# A nanobody against a bacterial RNA-binding protein

The surface this nanobody covers on its target, a bacterial RNA-binding protein, consists of a helix, part of a neighbouring strand and the loops around them. The helix shows a face of glycines and alanines, leucine and phenylalanine add hydrophobic surface beside it, and the loops offer serine hydroxyls and backbone polar groups.

Target sequence: MSTTTRNVTLSKQPVELYKILKFEGLCSSGGAAKAAVDGGLVKVNGVVETQKRKQINAGDTVTFANETLLLKLLE

Starting nanobody sequence: QVQLVESGGGLVQAGGSLRLSCAASGSSSPPEFDGWYRQAPGKQRDFLAVIFSDGKTFYADSVKGRFTISRDNAKNTAYLQMNSLKVEDTAVYYCAAFANRPGSKLYWGQGTQVTVSS

Predicted starting complex, target first:
């Protein structure tokens, strides 16, 4: 079924995982984003990630529910 | 102290519907989000649906279009409407909630059994 992938441009890297969820509007607050990661709702590069402050770089993917973000660096 | 209590589980024939409830006690404030998960025997707990305080919802692909999550803030209760149930939906269903306050963590309910027979 549909898993949407979209590009997200980072102005700098690395960026903490929970901040990506908040800045992209997938979670309404930093606390909600941290809890979503703790709860196993988030995958990084296809693998469930529970480290809420995991450092994310260009080339990584972040999946929440059925939405996948492909992180890219501004060139 | 927040306690989550699931109800509404049971035995239903394939193609049928059930509505699960997750009532929160020990807080009058709505949580930052509510989620539903399930665990079949011998399997890991699977994400099903989440609803955030701003009304955004997300669903696992396996249930999208069949399950609907909602919340009644006046009753501090989240719901999972499950339609077109299949035998493979048989599992223990858990609700989870996060309250955005100091020291808050993800709370889990005790689970409610849903059995779908052919």
């Amino acid at each position: 079924m549909s898993t949407t992938t979209r590009n997200v441009t980072l102005s700098k890297q690395p960026v903490e995982l929970y901040k990506i969820l908040k800045f992209e509007g997938l979670c309404s607050s930093g606390g909600a984003a941290k809890a979503a990661v703790d709860g196993g709702l988030v995958k990084v590069n296809g693998v469930v990630e529970t480290q809420k402050r995991k450092q994310i770089n260009a080339g990584d993917t972040v999946t929440f529910a059925n939405e996948t973000l492909l992180l890219k660096l501004l060139e | 102290q927040v306690q989550l209590v699931e109800s509404g589980g049971g035995l239903v024939q394939a193609g049928g519907s059930l509505r699960l409830s997750c009532a929160a006690s020990g807080s009058s404030s709505p949580p930052e989000f509510d989620g539903w998960y399930r665990q079949a025997p011998g399997k890991q707990r699977d994400f099903l649906a989440v609803i955030f305080s701003d009304g955004k919802t997300f669903y696992a692909d396996s249930v999208k279009g069949r399950f609907t999550i909602s919340r009644d803030n006046a009753k501090n209760t989240a719901y999972l409407q499950m339609n077109s149930l299949k035998v493979e939906d048989t599992a223990v269903y858990y609700c989870a909630a996060f309250a955005n306050r100091p020291g808050s963590k993800l709370y889990w309910g005790q689970g409610t059994q849903v059995t779908v027979s052919s």

Residues are numbered sequentially along each chain, with no antibody numbering scheme. All structures and binding outcomes here are computed predictions, and none comes from an experiment.

At the start, the binder's Phe98 lies across Gly31, Ala32 and Ala35 of the target helix, and its Phe33 also meets Ala35. Binder Phe47, Phe52 and Phe58 rest against target Leu41, Phe64 and Ala65 respectively, while binder Glu32 hydrogen-bonds to target Ser28.

## CDR2 and the target's Ala65 loop

Changing Phe58 to Asn in CDR2 and Ser104 to Glu in CDR3 gives a better predicted binder. Where the phenylalanine leaned on target Ala65, the asparagine hydrogen-bonds to that residue's backbone. Glu104 grazes target Gly31 and Ala35, whereas the serine had no steady partner. The nanobody also shifts: its Phe47 moves from target Leu41 to Asn66, and its Asp61 and Tyr59 backbone gain hydrogen bonds to that same asparagine. A small amide plausibly suits this loop's polar groups, though the two substitutions cannot be judged apart. This design becomes the baseline, the best so far, on which further substitutions are made.

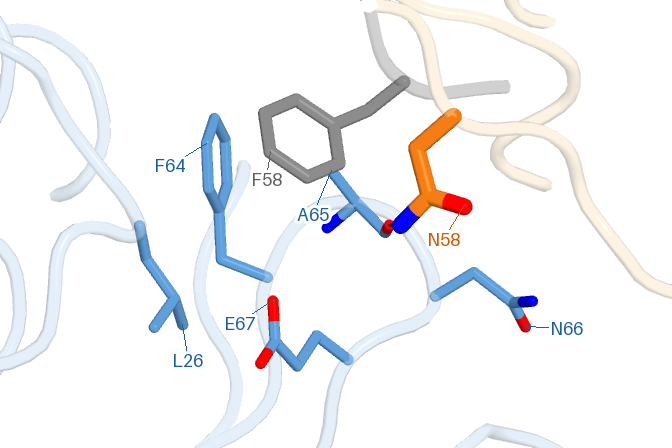
Phe58 to Asn near target Phe64, Ala65 and Asn66, with the old side chain in gray, the new one in orange and target residues in blue. Dashes in these pictures mark polar contacts in a single prediction; the discussion ignores those that don't recur across predictions.

## The helix face and its hydrophobic neighbours

Phe52 to Leu in CDR2, with Phe98 to Pro and Leu106 to Met in CDR3, is predicted to impair binding greatly. In the baseline, Phe98 covers the target helix, Leu106 sits against target Gly39 and Leu41, and Phe52 brushes target Leu26 and Phe64. The variant cannot be placed reliably, so its contacts are unknown. Glycine and alanine leave a flat surface suited to an aromatic ring, and proline probably cannot cover it.

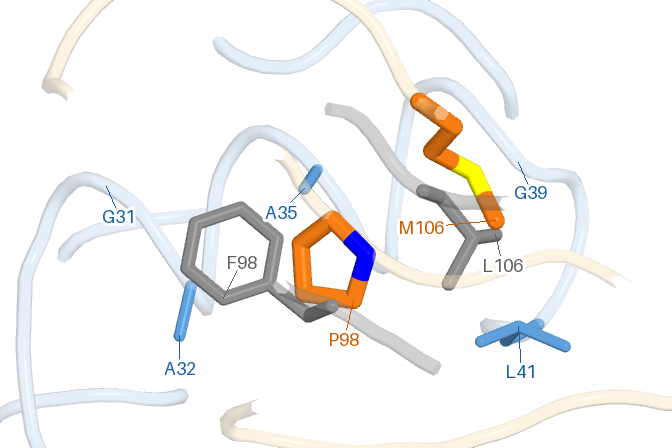
Leu106 to Met and Phe98 to Pro beside target Gly31, Ala32, Ala35, Gly39 and Leu41.

Pairing Phe98 to Pro with Leu106 to Tyr underperforms in silico. The same contacts with the target's helix and Leu41 are at stake, and again no dependable binding mode emerges. The setback is smaller than in the previous design. Proline, which also constrains the loop backbone, is the common suspect, but both designs remove Leu106 too.

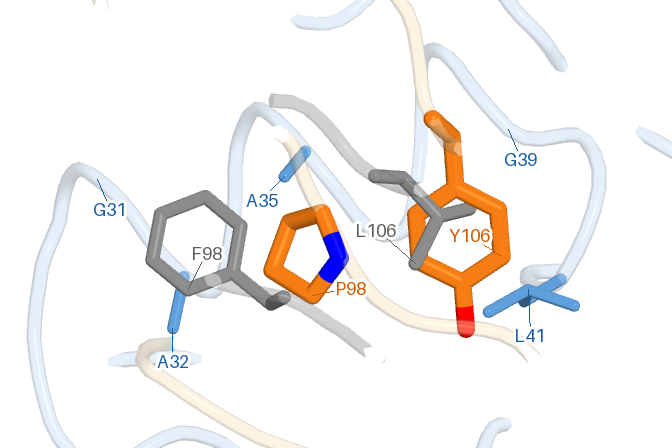
Leu106 to Tyr and Phe98 to Pro against target Gly31, Ala32, Ala35, Gly39 and Leu41.

The design with Val50 to Ala in CDR2 and Glu104 to Pro is a poorer predicted binder. Both original residues make only glancing contact, Val50 with target Ala65 and Glu104 with target Gly31 and Ala35. Such light contacts hardly explain why the variant's position becomes uncertain; proline may distort CDR3, or alanine may leave a gap.

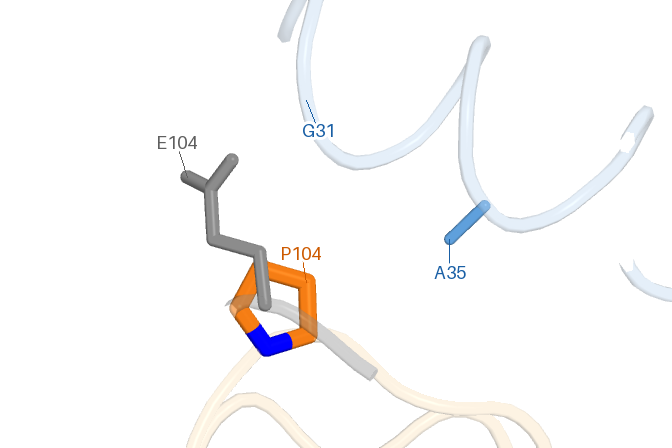
Glu104 to Pro near target Gly31 and Ala35.

With Phe33 to Tyr in CDR1, Val50 to Met and Leu106 to Gln, the nanobody is expected to be a much weaker binder. Baseline Phe33 lies against target Ala32 and Leu41, sharing the latter with binder Leu106. The variant has no trustworthy placement. The substitutions would bring a hydroxyl and an amide into a hydrophobic patch and a longer side chain beside target Ala65, and any of these could be costly.

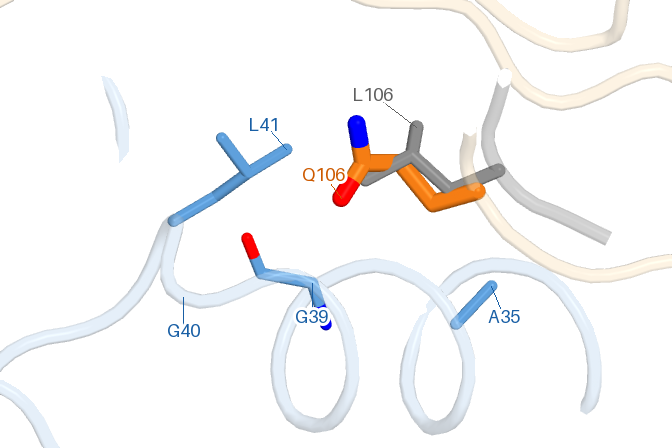
Leu106 to Gln beside target Ala35, Gly39, Gly40 and Leu41.

On its own, Phe33 to Leu is predicted to impair binding. With the ring that met target Ala32 and Leu41 gone, the complex is no longer well defined. Since leucine is also hydrophobic, this isolated change suggests that the site needs the reach or flat shape of phenylalanine.

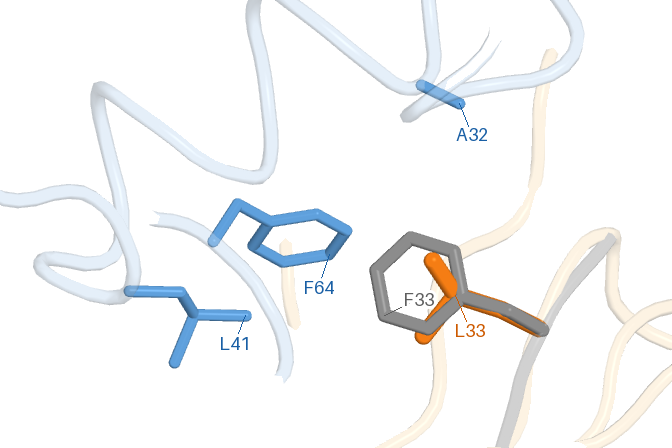
Phe33 to Leu, laid onto the baseline pose, with target Ala32, Leu41 and Phe64.

Substituting Phe98 to Leu and Leu106 to Trp yields a far poorer predicted binder. This takes the ring off the target helix and puts a bulky one where leucine fitted against target Gly39 and Leu41, leaving no convincing arrangement of the two proteins. Both positions remain hydrophobic, so shape probably matters at one or both.

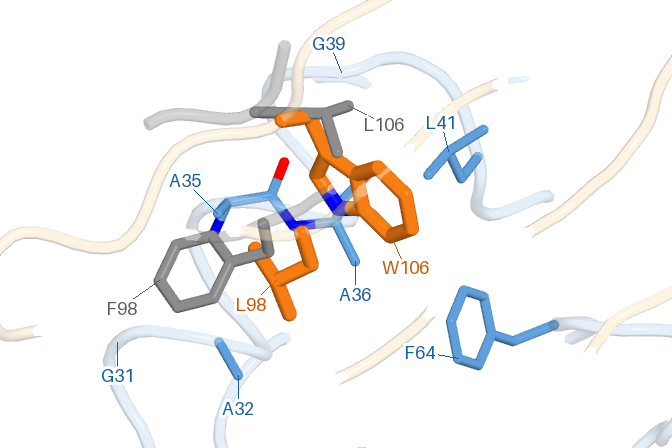
Leu106 to Trp and Phe98 to Leu among target Gly31, Ala32, Ala35, Gly39 and Leu41.

## The polar rim and the helix it borders

A design combining Glu32 to Tyr in CDR1 with Asn58 to Asp and Tyr59 to Phe in CDR2 underperforms in silico. Baseline Glu32 hydrogen-bonds to target Ser29 and rests on target Ala32, while Asn58 bonds to the target's Ala65 backbone. The new contacts cannot be read with confidence. Tyrosine would give up a carboxylate suited to serine, and aspartate lacks asparagine's hydrogen-bond donor. Tyr59 binds target Asn66 through its own backbone, so its hydroxyl may matter less.

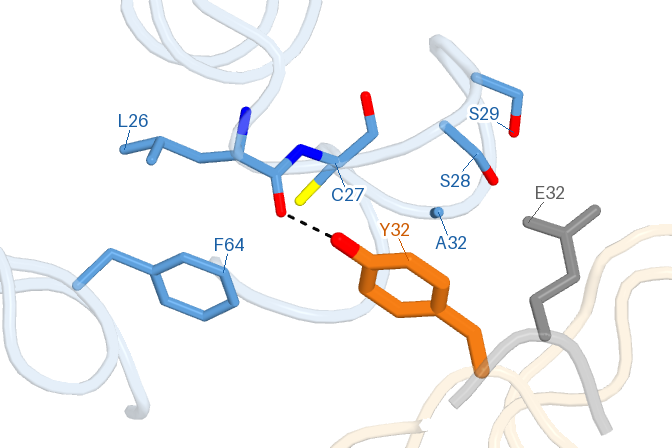
Glu32 to Tyr near target Ser28, Ser29 and Ala32.

Glu32 to Leu, Tyr59 to Asn and Leu106 to Phe together are predicted to impair binding severely. No reliable complex forms in the model. Leucine's side chain cannot replace the hydrogen bond to target Ser29, and phenylalanine may crowd target Gly39 and Leu41. The backbone bond from position 59 to target Asn66 could in principle survive, but the individual costs are unresolved.

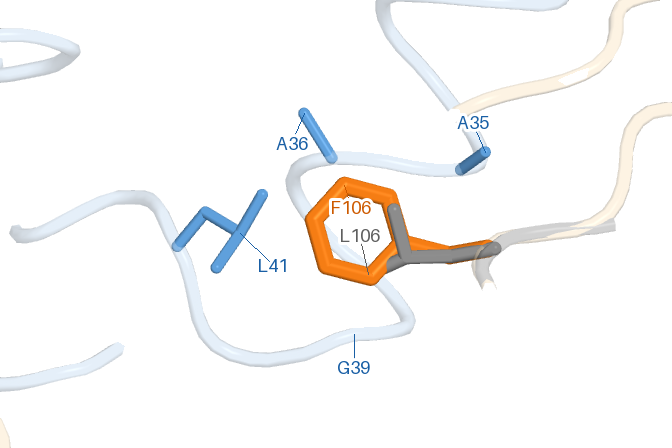
Leu106 to Phe, superimposed on the baseline pose, with target Ala35, Gly39 and Leu41.

Introducing Phe52 to Lys and Lys56 to Leu in CDR2, along with Phe98 to Glu, makes a much poorer predicted binder. Its orientation on the target is unresolved. The two CDR2 residues only skim the target in the baseline, Phe52 at Leu26 and Phe64 and Lys56 at Gly25. The likelier cost is at position 98, where a charge would face glycine and alanines with little to compensate for lost water.

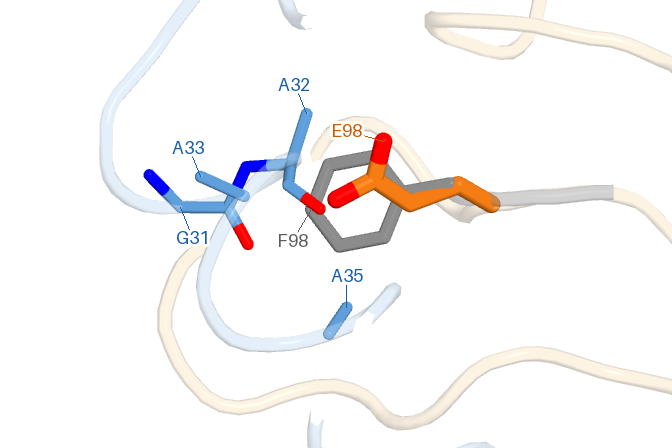
Phe98 to Glu, laid onto the baseline pose, over target Gly31, Ala32 and Ala35.

The single substitution Phe98 to Tyr outperforms the baseline in silico and is carried forward. Tyrosine covers the same target Gly31, Ala32 and Ala35, keeping the flat ring that proline, leucine and glutamate lack. Its hydroxyl shows no new hydrogen bond to the target, so the contacts do not explain the gain.

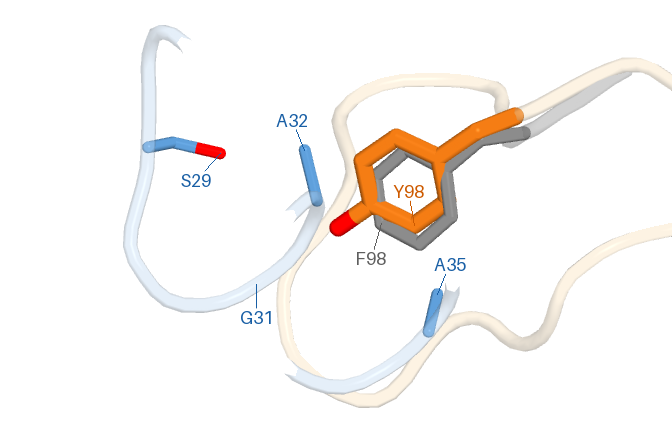
Phe98 to Tyr with target Ser29, Gly31, Ala32 and Ala35.

## The edge near target Gly25

Changing the binder's Ser29 to Lys in CDR1 and Lys56 to Arg leaves predicted binding about the same. Position 29 has no steady target contact either way. Lys56 has none in this baseline, whereas arginine just reaches target Gly25, Leu26 and Glu67, and binder Phe52 settles against target Phe64. These additions apparently amount to little, and the baseline stays.

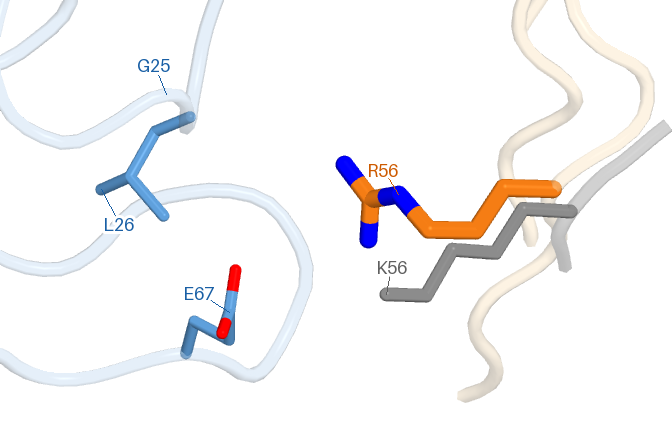
Lys56 to Arg near target Gly25, Leu26 and Glu67.

A design with binder Ser28 to Thr in CDR1, Asp54 to Ser and Lys56 to Arg in CDR2, and Gly103 to Ser in CDR3 is expected to be a stronger binder. Here Arg56 hydrogen-bonds to the backbone of target Gly25, and Phe52 again meets target Phe64. The other three positions make no lasting target contact before or after. Arginine brought no gain in the preceding design, so these companions may help indirectly, perhaps by adjusting the loops. All four enter the baseline.

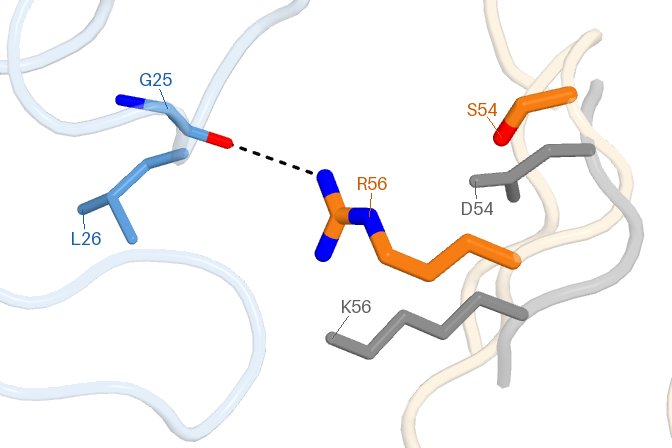
Lys56 to Arg and Asp54 to Ser beside target Gly25 and Leu26.

## CDR1 and CDR3 around the helix

Binder Asp34 to Thr in CDR1 and Arg101 to Asn in CDR3 are together predicted to improve binding, and both are kept. Neither position steadily touches the target in either form. The changes appear elsewhere: Glu104 now lies against target Gly31 and forms a salt bridge with target Lys34, and Leu106 extends its contact to target Ala35. Removing the two charges may let CDR3 settle closer to the helix.

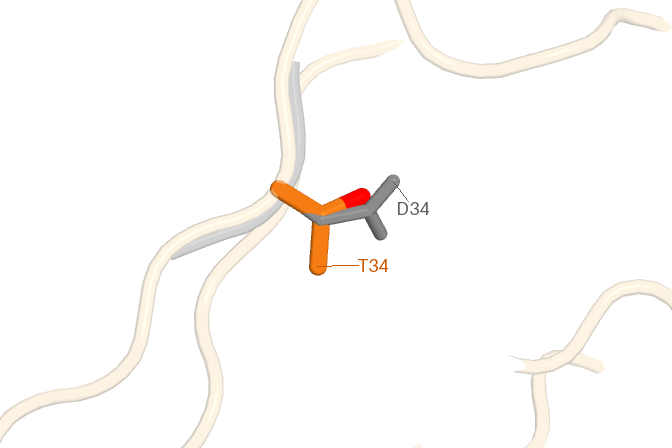
Binder Asp34 to Thr, with no target residue close enough to be drawn.

The combination of Glu32 to Asn with Glu104 to Asp and Lys105 to Asn in CDR3 is expected to be a weaker binder. Glu32 hydrogen-bonds to both target Ser28 and Ser29 in this baseline, but asparagine holds only Ser28. Asp104 stays against target Gly31 and loses the salt bridge to Lys34. Position 105 grazes target Ala35 in both designs. Each glutamate replacement is a carbon shorter, which points to reach, especially at 104, where the charge is unchanged.

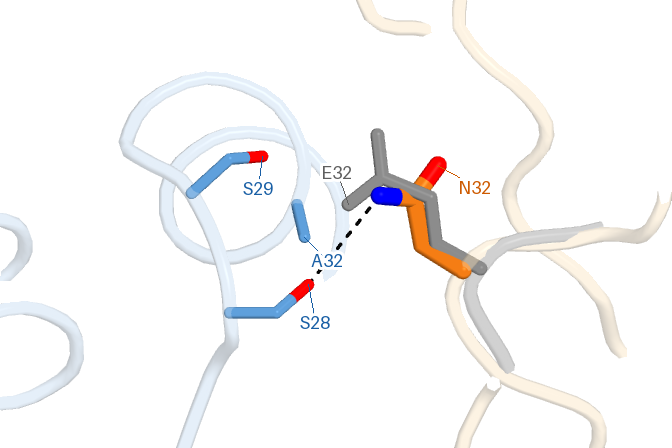
Glu32 to Asn beside target Ser28, Ser29 and Ala32.

With Glu104 to Gly, Lys105 to Arg and Leu106 to Ser, the design underperforms by a wide margin in silico. It cannot be positioned with any assurance. Glycine has no side chain to pair with target Lys34, and serine is probably too small and polar to replace leucine against target Ala35, Gly39 and Leu41. These losses seem likelier causes than altering the slight contact between position 105 and target Ala35.

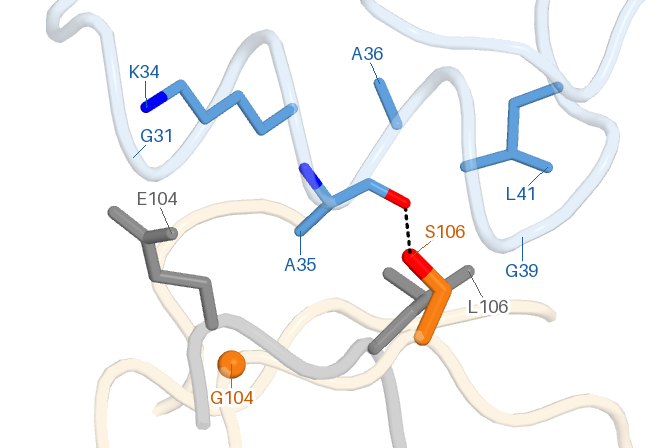
Leu106 to Ser and Glu104 to Gly with target Gly31, Lys34, Ala35, Gly39 and Leu41.

## Aromatic contacts at the strand and helix

Phe52 to Leu, Asn58 to Asp and Tyr98 to Val produce a far poorer predicted binder. Leu52 keeps contact with target Phe64 and adds Ala65. Asp58 rests against target Ala65 and Asn66 but loses the backbone hydrogen bond, consistent with a need for a donor. Val98 reaches target Ala32 and Ala35 while leaving Gly31 uncovered.

The nanobody shifts as well. Its Glu32 gives up target Ser29 for contact with Ser28 and a bond to that residue's backbone, its Phe33 slides from target Ala32 to Ala35, and its framework Tyr37 leaves target Leu41. The missing donor and missing ring at 98 are both plausible causes.

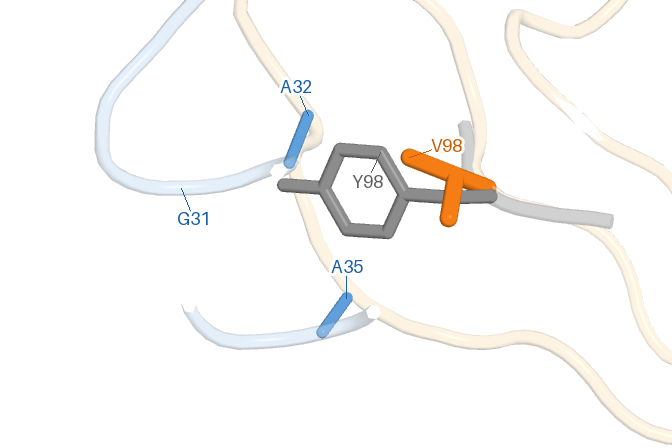
Tyr98 to Val over target Gly31, Ala32 and Ala35.

Phe52 to Trp, with Ala99 to Ile and Lys105 to Ile in CDR3, produces a better predicted binder. Phenylalanine lay against target Phe64; tryptophan instead meets target Ala65 and hydrogen-bonds to the backbone of target Leu26, presumably through its ring NH. Nearby, Arg56 trades its bond to target Gly25 for a salt bridge with target Glu67. Position 99 still has no steady target contact, and 105 still only brushes target Ala35. The contacts point toward tryptophan, although the isoleucines may contribute, and all three are retained.

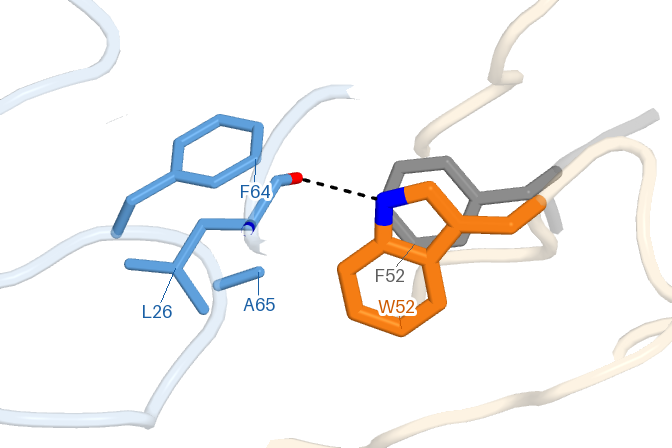
Phe52 to Trp with target Leu26, Phe64 and Ala65.

## The interface as a whole

This design is the best overall and a far better predicted binder than the starting nanobody.

Final sequence: QVQLVESGGGLVQAGGSLRLSCAASGSTSPPEFTGWYRQAPGKQRDFLAVIWSSGRTNYADSVKGRFTISRDNAKNTAYLQMNSLKVEDTAVYYCAAYINNPSEILYWGQGTQVTVSS

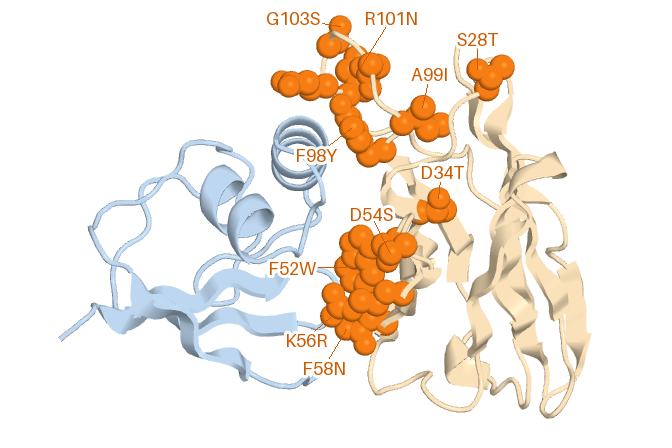
The final complex, with the target in pale blue, the binder in pale orange and side chains that differ from the start as orange spheres.

The predictions favor a closely fitted hydrophobic centre. Binder position 98 wants a flat ring over the target's Gly31, Ala32 and Ala35, with tyrosine preferred to phenylalanine. Position 33 favors phenylalanine over leucine against target Ala32, Leu41 and Phe64. Leucine appears to suit 106, since every design replacing it fares worse, though always with other substitutions present. The framework adds support: Tyr37 and Trp108 meet target Leu41, and Arg45 bonds to the backbone of target Gly39 and Gly40.

Around that centre, the favored designs have long charged side chains and hydrogen-bond donors. Glu32 reaches target Ser28 and Ser29, Glu104 pairs with target Lys34, and Arg56 with target Glu67. Trp52 and Asn58 engage the target backbone at Leu26 and Ala65, while binder Phe47, Val50, Tyr59 and Asp61 help hold the target's Ala65 and Asn66. These preferences are less certain, as they rest on modelled contacts and grouped substitutions.

The predictions argue against removing the rings at 33 and 98, putting charge on the flat helix face, making 106 bulkier or polar, introducing proline at 98 or 104, shortening the two glutamates, or exchanging the amide at 58 for an acid.